Mutations in a nanobody designed against an aryl-sulfate sulfotransferase

A leucine near the C-terminus of the target sequence draws side chains from the starting nanobody's framework, CDR1 and CDR3. The target is an aryl-sulfate sulfotransferase from Alphaproteobacteria, possibly a single domain of it. All structures and effects on binding described here come from a prediction model, not from laboratory tests.

Target sequence: MRKRSISIKGHRTSILLEPEFWTALDDAARRRGVSLPLLIAEIDQARMKSAPAPGLASALRVFALAELNPSGARLEP

Starting nanobody: QVQLQESGGGLVQPGGSLRLSCAASGRTISDLNVSWFRQAPGKEREFVAVARSGGRKPFYADSVQGRFTVSRDDAKNTVYLQMNSLKPEDTAVYYCAIINRTPSIDPSAYWGQGTQVTVSA

The predicted pose of the binder on its target:
Amino acid sequence: MRKRSISIKGHRTSILLEPEFWTALDDAARRRGVSLPLLIAEIDQARMKSAPAPGLASALRVFALAELNPSGARLEP
Amino acid sequence: QVQLQESGGGLVQPGGSLRLSCAASGRTISDLNVSWFRQAPGKEREFVAVARSGGRKPFYADSVQGRFTVSRDDAKNTVYLQMNSLKPEDTAVYYCAIINRTPSIDPSAYWGQGTQVTVSA
């Protein structure tokens, strides 16, 4: 696990993730043209749509797993 | 579309071993990463391992590193989770999943039905 301190809407939050997930999140932020804190804030907000809402680290791992798939490989809806 | 079916769960003593299978139908999965998650009663579903396509190195949650191993048999369209040195805290329903990137912030996920693993003395 690697801990990183990320500012989310004016509050610093410590997040523990496996290094492979941090790499995927950094890469995703770069591809989307946003800072990592902004990307994490968006994921944090989106997770609240579920009841019960998944924890932030859990939501980040699921998002990171999606970003780790090869870009040309996907399932048809 | 893809359907995922887990199997191989059961009751085992601490220190024992089990091998779980995730068989896919409806689509070839050799080009897709397949993830394992688990959920214990009253707890959030948590990441366990990911078997990556294309010969890429798998990786694991810290809690299972060194005890669990993922593998693929693409000819059988199946992914495996070998679980060794099982502990009571490994007791959970185990799911396999394919999690796809979408244009939005919300990934698209396809889950199996799960298989129960119980580790007790």
């Amino acid at each position: 696990m690697r801990k990183r301190s990320i500012s989310i809407k004016g509050h610093r939050t410590s997040i523990l993730l496996e290094p492979e997930f941090w790499t995927a999140l950094d890469d995703a932020a770069r591809r989307r043209g946003v800072s990592l804190p902004l990307l994490i804030a968006e994921i944090d907000q989106a997770r609240m749509k579920s009841a019960p809402a998944p924890g932030l680290a859990s939501a980040l791992r699921v998002f990171a797993l999606a970003e780790l798939n090869p870009s040309g490989a996907r399932l048809e809806p | 579309q893809v359907q995922l079916q887990e199997s191989g769960g059961g009751l085992v003593q601490p220190g024992g071993s089990l091998r779980l299978s995730c068989a896919a139908s409806g689509r070839t999965i050799s080009d897709l990463n397949v993830s394992w998650f688990r959920q214990a009663p009253g707890k959030e579903r948590e990441f366990v391992a990911v078997a990556r396509s294309g010969g890429r190195k798998p990786f694991y949650a810290d809690s299972v590193q060194g005890r669990f191993t993922v593998s693929r048999d693409d000819a059988k369209n199946t992914v495996y989770l070998q679980m060794n040195s099982l502990k009571p805290e490994d007791t959970a329903v185990y799911y396999c999943a394919i999690i796809n990137r979408t244009p939005s912030i919300d990934p698209s996920a396809y889950w199996g039905q799960g298989t129960q693993v119980t580790v007790s003395a």

Numbering is sequential along each chain, with no antibody scheme. Residues belong to the nanobody unless labelled as the target's. Each candidate is made from and compared with the running best, initially the starting nanobody.

The first candidate carries S104V in CDR3, where the serine grazes target R32. It ranks lower. Valine only brushes target R32 and F63, while R101 loses its salt bridge to target E67, a possible cost.

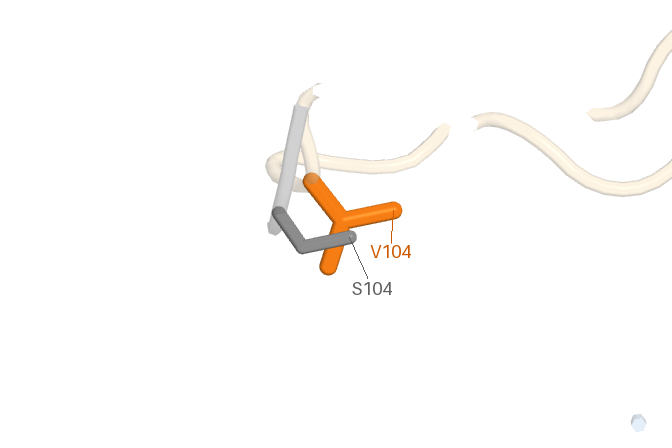
S104V, with no target residue near enough to draw; close-ups show old side chains in gray, new ones in orange and target residues in blue. In every panel, a dashed line is a polar contact in that particular model; the text goes by what most predictions agree on, which may be fewer bonds.

R101P and S104G are next combined in CDR3. R101 makes that salt bridge and hydrogen bonds to the backbone of target E67 and N69, while S104 makes little contact. Predicted binding is much weaker, and the model cannot place the nanobody reliably. Proline removes the charge and glycine loosens the backbone, so either could unsettle the loop.

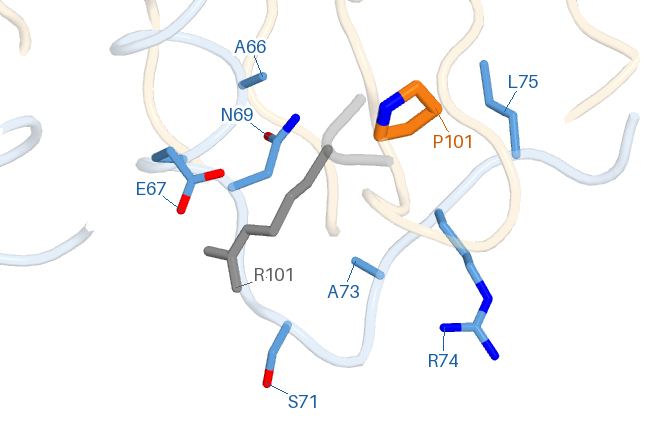
R101P, laid onto the earlier pose, with target A66, E67 and N69.

F59Y and N100K alter a CDR2 phenylalanine lying against target E20, F21 and L68 and a CDR3 asparagine resting on target L75. Predicted affinity is lower. Y59 lacks the F21 contact, K100 lies against target A73, and V2 and L32 leave target L75. Reduced hydrophobic packing may be responsible, but the two mutations cannot be separated.

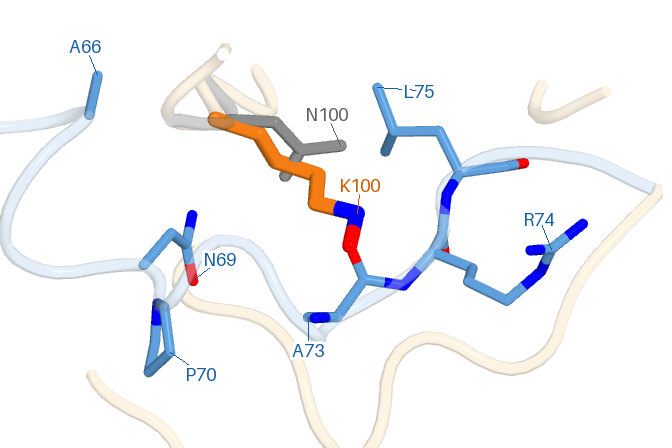
N100K with target A73, R74 and L75.

L32Y is paired with S108K. In CDR1, L32 touches target A73 and L75, whereas S108 in CDR3 has no lasting contact. The candidate ranks higher and becomes the running best, with both mutations retained. Y32 meets target S71 and L75, K108 stays clear, and R27 loses its hold on target R74 and L75. The broad ring may suit this stretch, although lysine could also contribute.

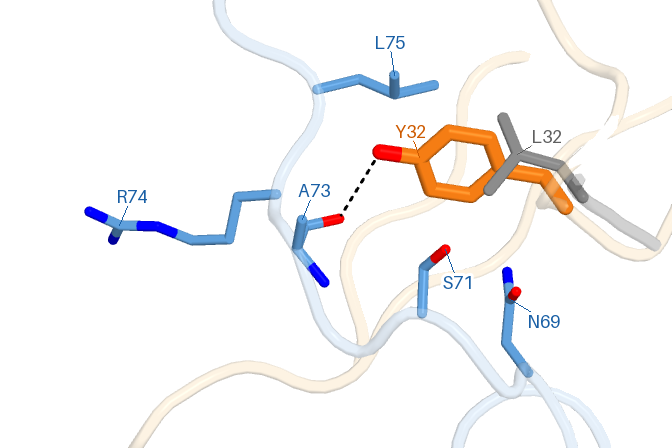
L32Y with target S71, A73 and L75.

R27Y and N33H both fall in CDR1. R27 now only skims target L75 and E76, while N33 hydrogen bonds to the backbone of target L68 and, through its own backbone, to target N69. This pair comes out behind in the prediction. Y27 reaches L75, and H33 lies against L68 and N69 but lacks the bond to L68. The added packing may not repay that loss.

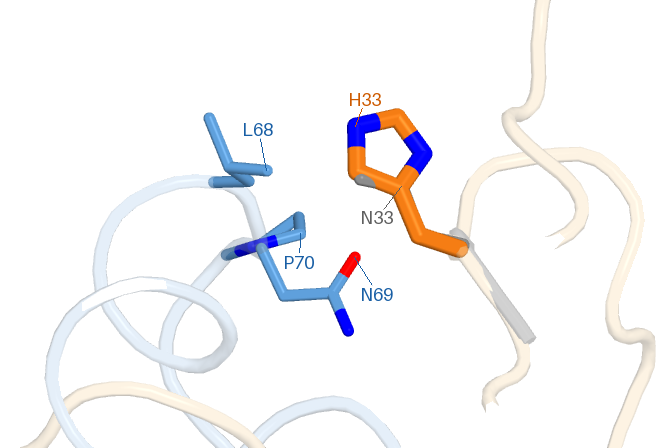
N33H with target L68, N69 and P70.

In CDR2, V50I and R56L replace residues that rest on target L65 and P70, respectively. The result is a poorer predicted binder. I50 keeps the L65 contact without adding another, and L56 no longer holds P70, perhaps because leucine has less reach than arginine.

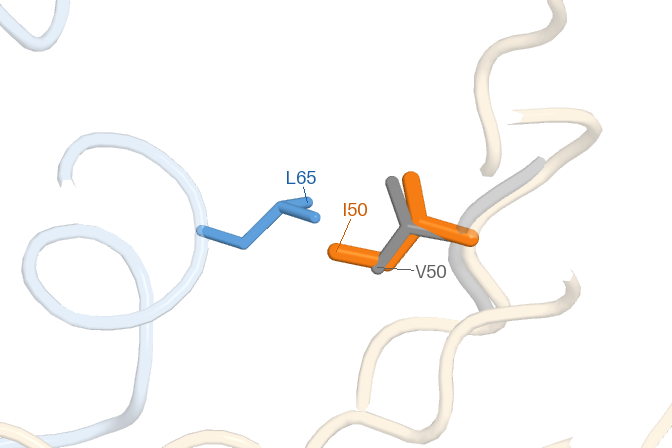
V50I with target L65.

S104V is tried again in the current background, where the serine has no persistent contact. Predicted affinity is again lower. Valine finds no partner either, so contacts do not explain the result; in both backgrounds, a branched side chain may suit the loop less well.

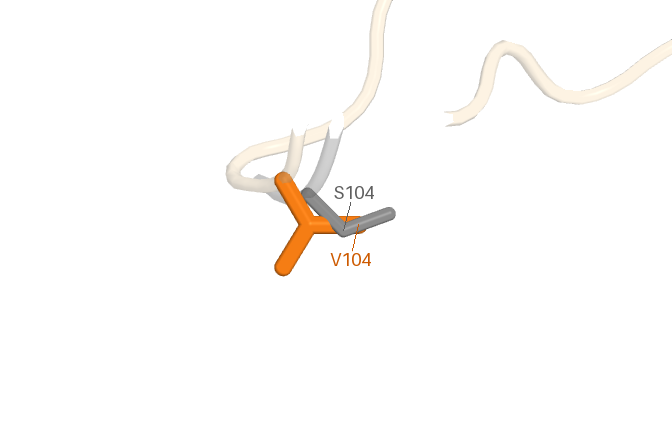
S104V, with no target residue close enough to show.

Y110K replaces a tyrosine at the end of CDR3 that lightly touches target L75 and E76. It ranks far lower. Lysine lies against L75 but forms no salt bridge with E76. The interface offers little explanation, and the ring may instead help support CDR3.

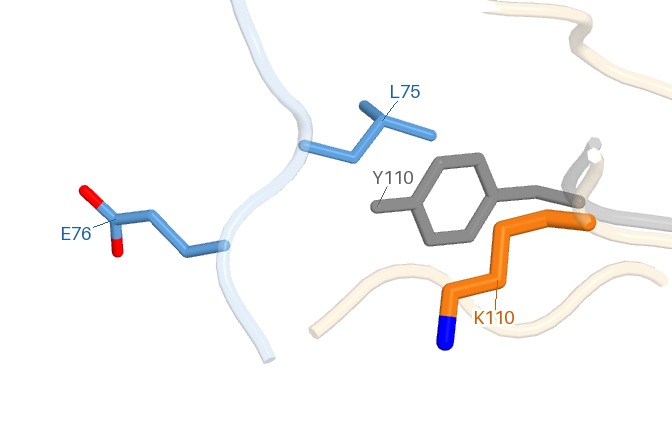
Y110K with target L75 and E76.

I98Y changes a residue at the base of CDR3 that at this stage just grazes target N69. Predicted binding is much weaker. Y98 reaches target L75 and CDR1 gains contacts, but R56 leaves target P70 and N100 loses a hydrogen bond to target N69. The ring may rearrange neighbouring loops.

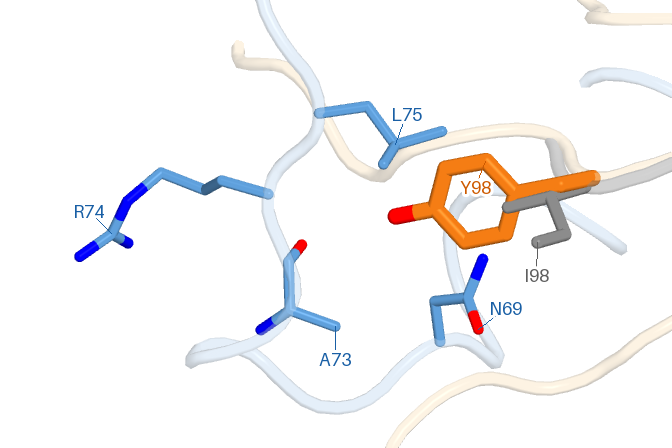
I98Y with target N69, A73, R74 and L75.

I98L replaces the same lightly engaged isoleucine with its isomer. This candidate is also a far poorer predicted binder. Leucine contacts target L75, and the same R56 and N100 interactions disappear. Since size is unchanged, isoleucine's branching near the backbone probably matters.

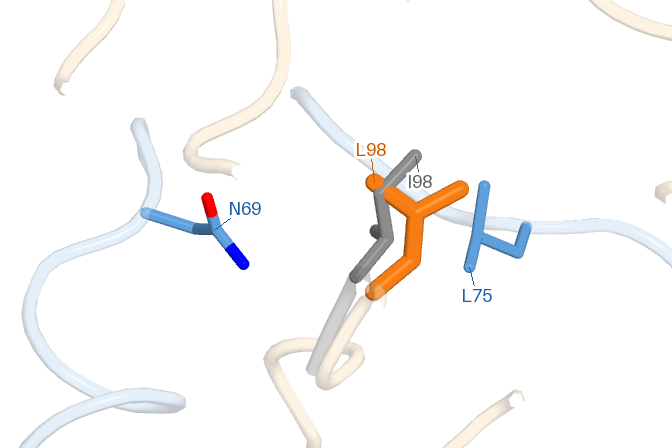
I98L with target N69 and L75.

S30R and Y32L change a CDR1 serine with no regular contact and the tyrosine lying on target S71 and L75. Predicted affinity is lower. R30 finds no partner, L32 returns to target A73 and L75, and R27 regains target R74 and L75. As K108 remains, this supports a role for Y32, though S30R clouds the comparison.

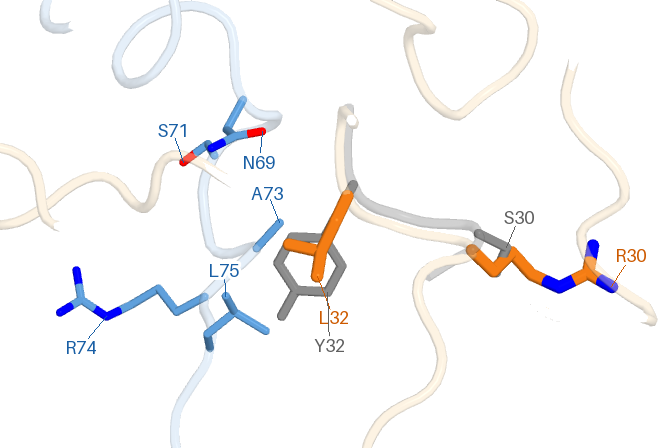
Y32L and S30R with target S71, A73 and L75.

S53V alters a CDR2 serine that brushes target P70. The ranking is essentially unchanged, and serine is kept. Valine settles against P70 as R56 leaves it, apparently trading one contact for another.

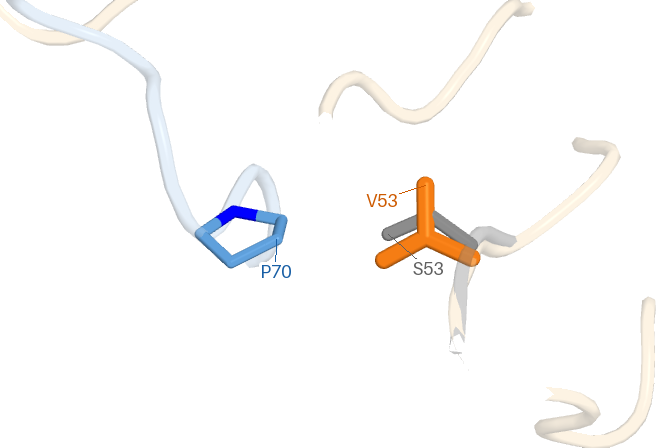
S53V with target P70.

N100V replaces the CDR3 asparagine that now hydrogen bonds to target N69. Predicted binding is stronger, and this becomes the running best. Valine only skims target A66, N69 and A73, while R27 gains packing on target L75 and N33 on N69. A compact nonpolar residue may help the loops settle. Evidently that hydrogen bond is dispensable here, so its loss is an unlikely sole explanation for the I98 results.

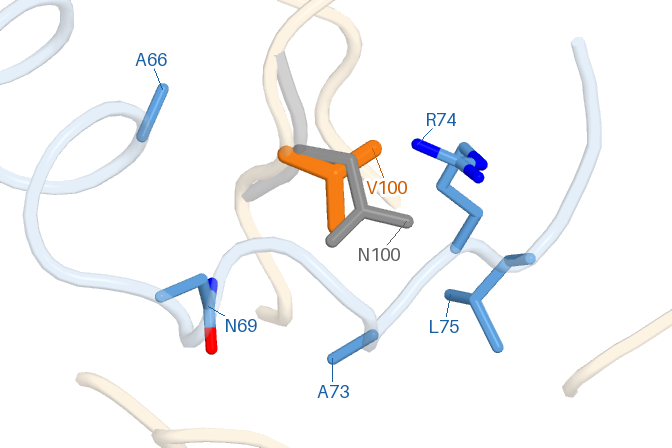
N100V with target A66, N69 and A73.

D106T removes a CDR3 charge in glancing contact with target A46 and K49. Predicted affinity is about the same, and the mutation is not retained. Threonine just brushes A46, suggesting that the aspartate gains little from the nearby lysine.

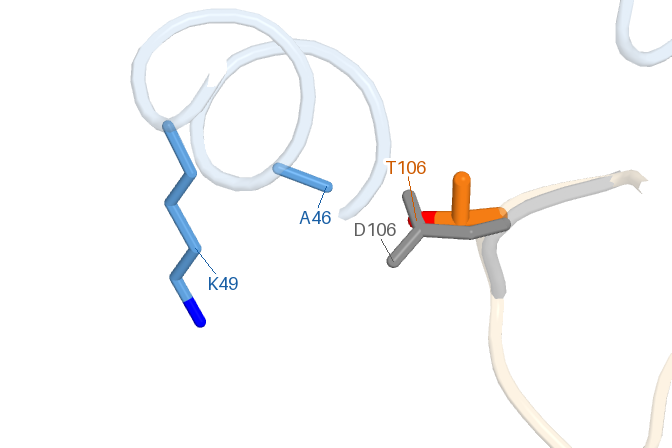
D106T with target A46 and K49.

F59M replaces the CDR2 ring that covers target E20, F21 and L68. The candidate comes out behind in the prediction. Methionine loses L68, and Y110 loses a hydrogen bond to target E76. Neither methionine nor the earlier tyrosine touches both F21 and L68, which may be phenylalanine's advantage.

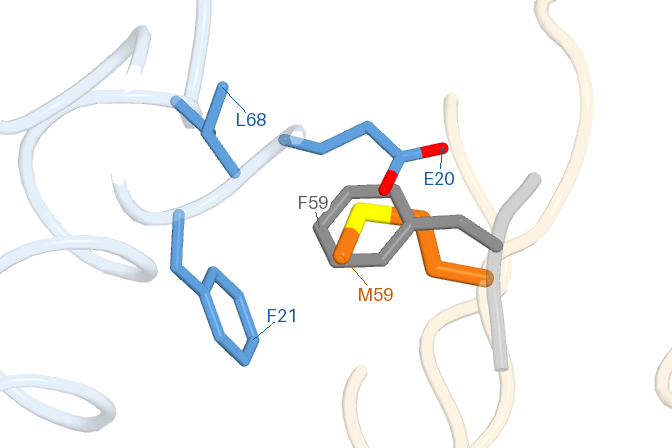
F59M with target E20, F21 and L68.

R52G removes a CDR2 side chain that grazes target L68. Predicted affinity is higher, making this the running best. Glycine has no steady contact, but V2 forms a backbone hydrogen bond with target L75, Q1 meets target E76 and R27 meets target R74. V50 and R101 lose packing on target L65 and E67, respectively. Removing the bulky arginine may let the nanobody shift toward the target's tail.

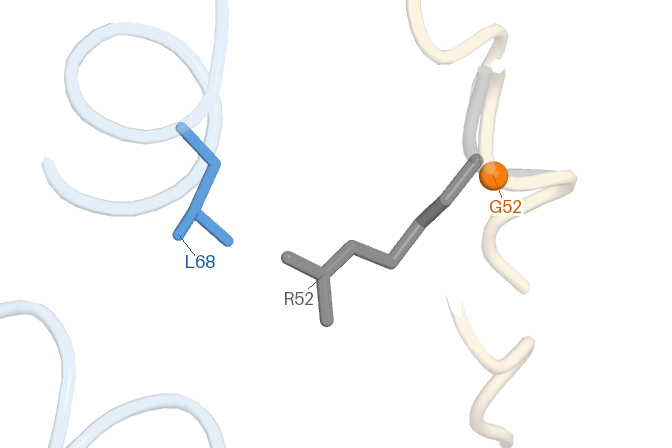
R52G with target L68.

S35L enlarges a serine at the end of CDR1 that lightly touches target L65. Predicted binding is much weaker, and no reliable docking arrangement emerges. Leucine may be too large for the space beside L65.

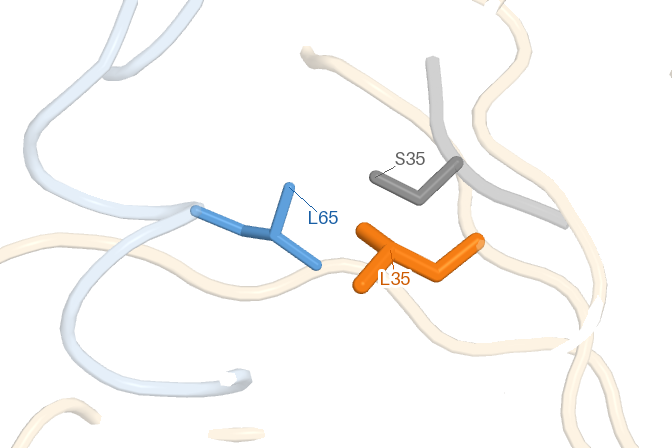
S35L with target L65.

The best design overall carries L32Y, R52G, N100V and S108K. It ranks far higher than the start, and its interface is predicted with confidence.

Final nanobody: QVQLQESGGGLVQPGGSLRLSCAASGRTISDYNVSWFRQAPGKEREFVAVAGSGGRKPFYADSVQGRFTVSRDDAKNTVYLQMNSLKPEDTAVYYCAIIVRTPSIDPKAYWGQGTQVTVSA

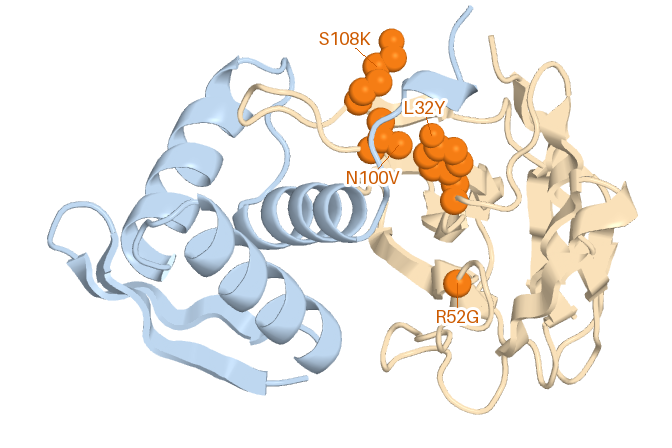
The final complex, with the target in pale blue, the nanobody in pale orange and side chains that differ from the start as orange spheres.

Against this target, the predictions favor hydrophobic cover of the helical face. F37, F47, I99, I105 and P107 together cover target V62, F63, L65 and A66, although none of these nanobody positions was varied. Phenylalanine at 59 spans target F21 and L68. Polar anchoring comes from N33 and R101, which bond to the backbone of target E67, L68 and N69. Along the target's tail, Y32 lies over N69 to S71 and joins V2, R27, I98 and Y110 around target L75, while D31 forms a salt bridge with target R74.

The predictions also favor isoleucine at 98, tyrosine at 110, valine at 100, glycine at 52 and serine at 35 and 104, with some latitude at 53 and 106. They argue against bulk at 35, a change of shape at 98, lysine at 110, and proline at 101 combined with glycine at 104. An added contact with target L75 does not by itself mean stronger predicted binding.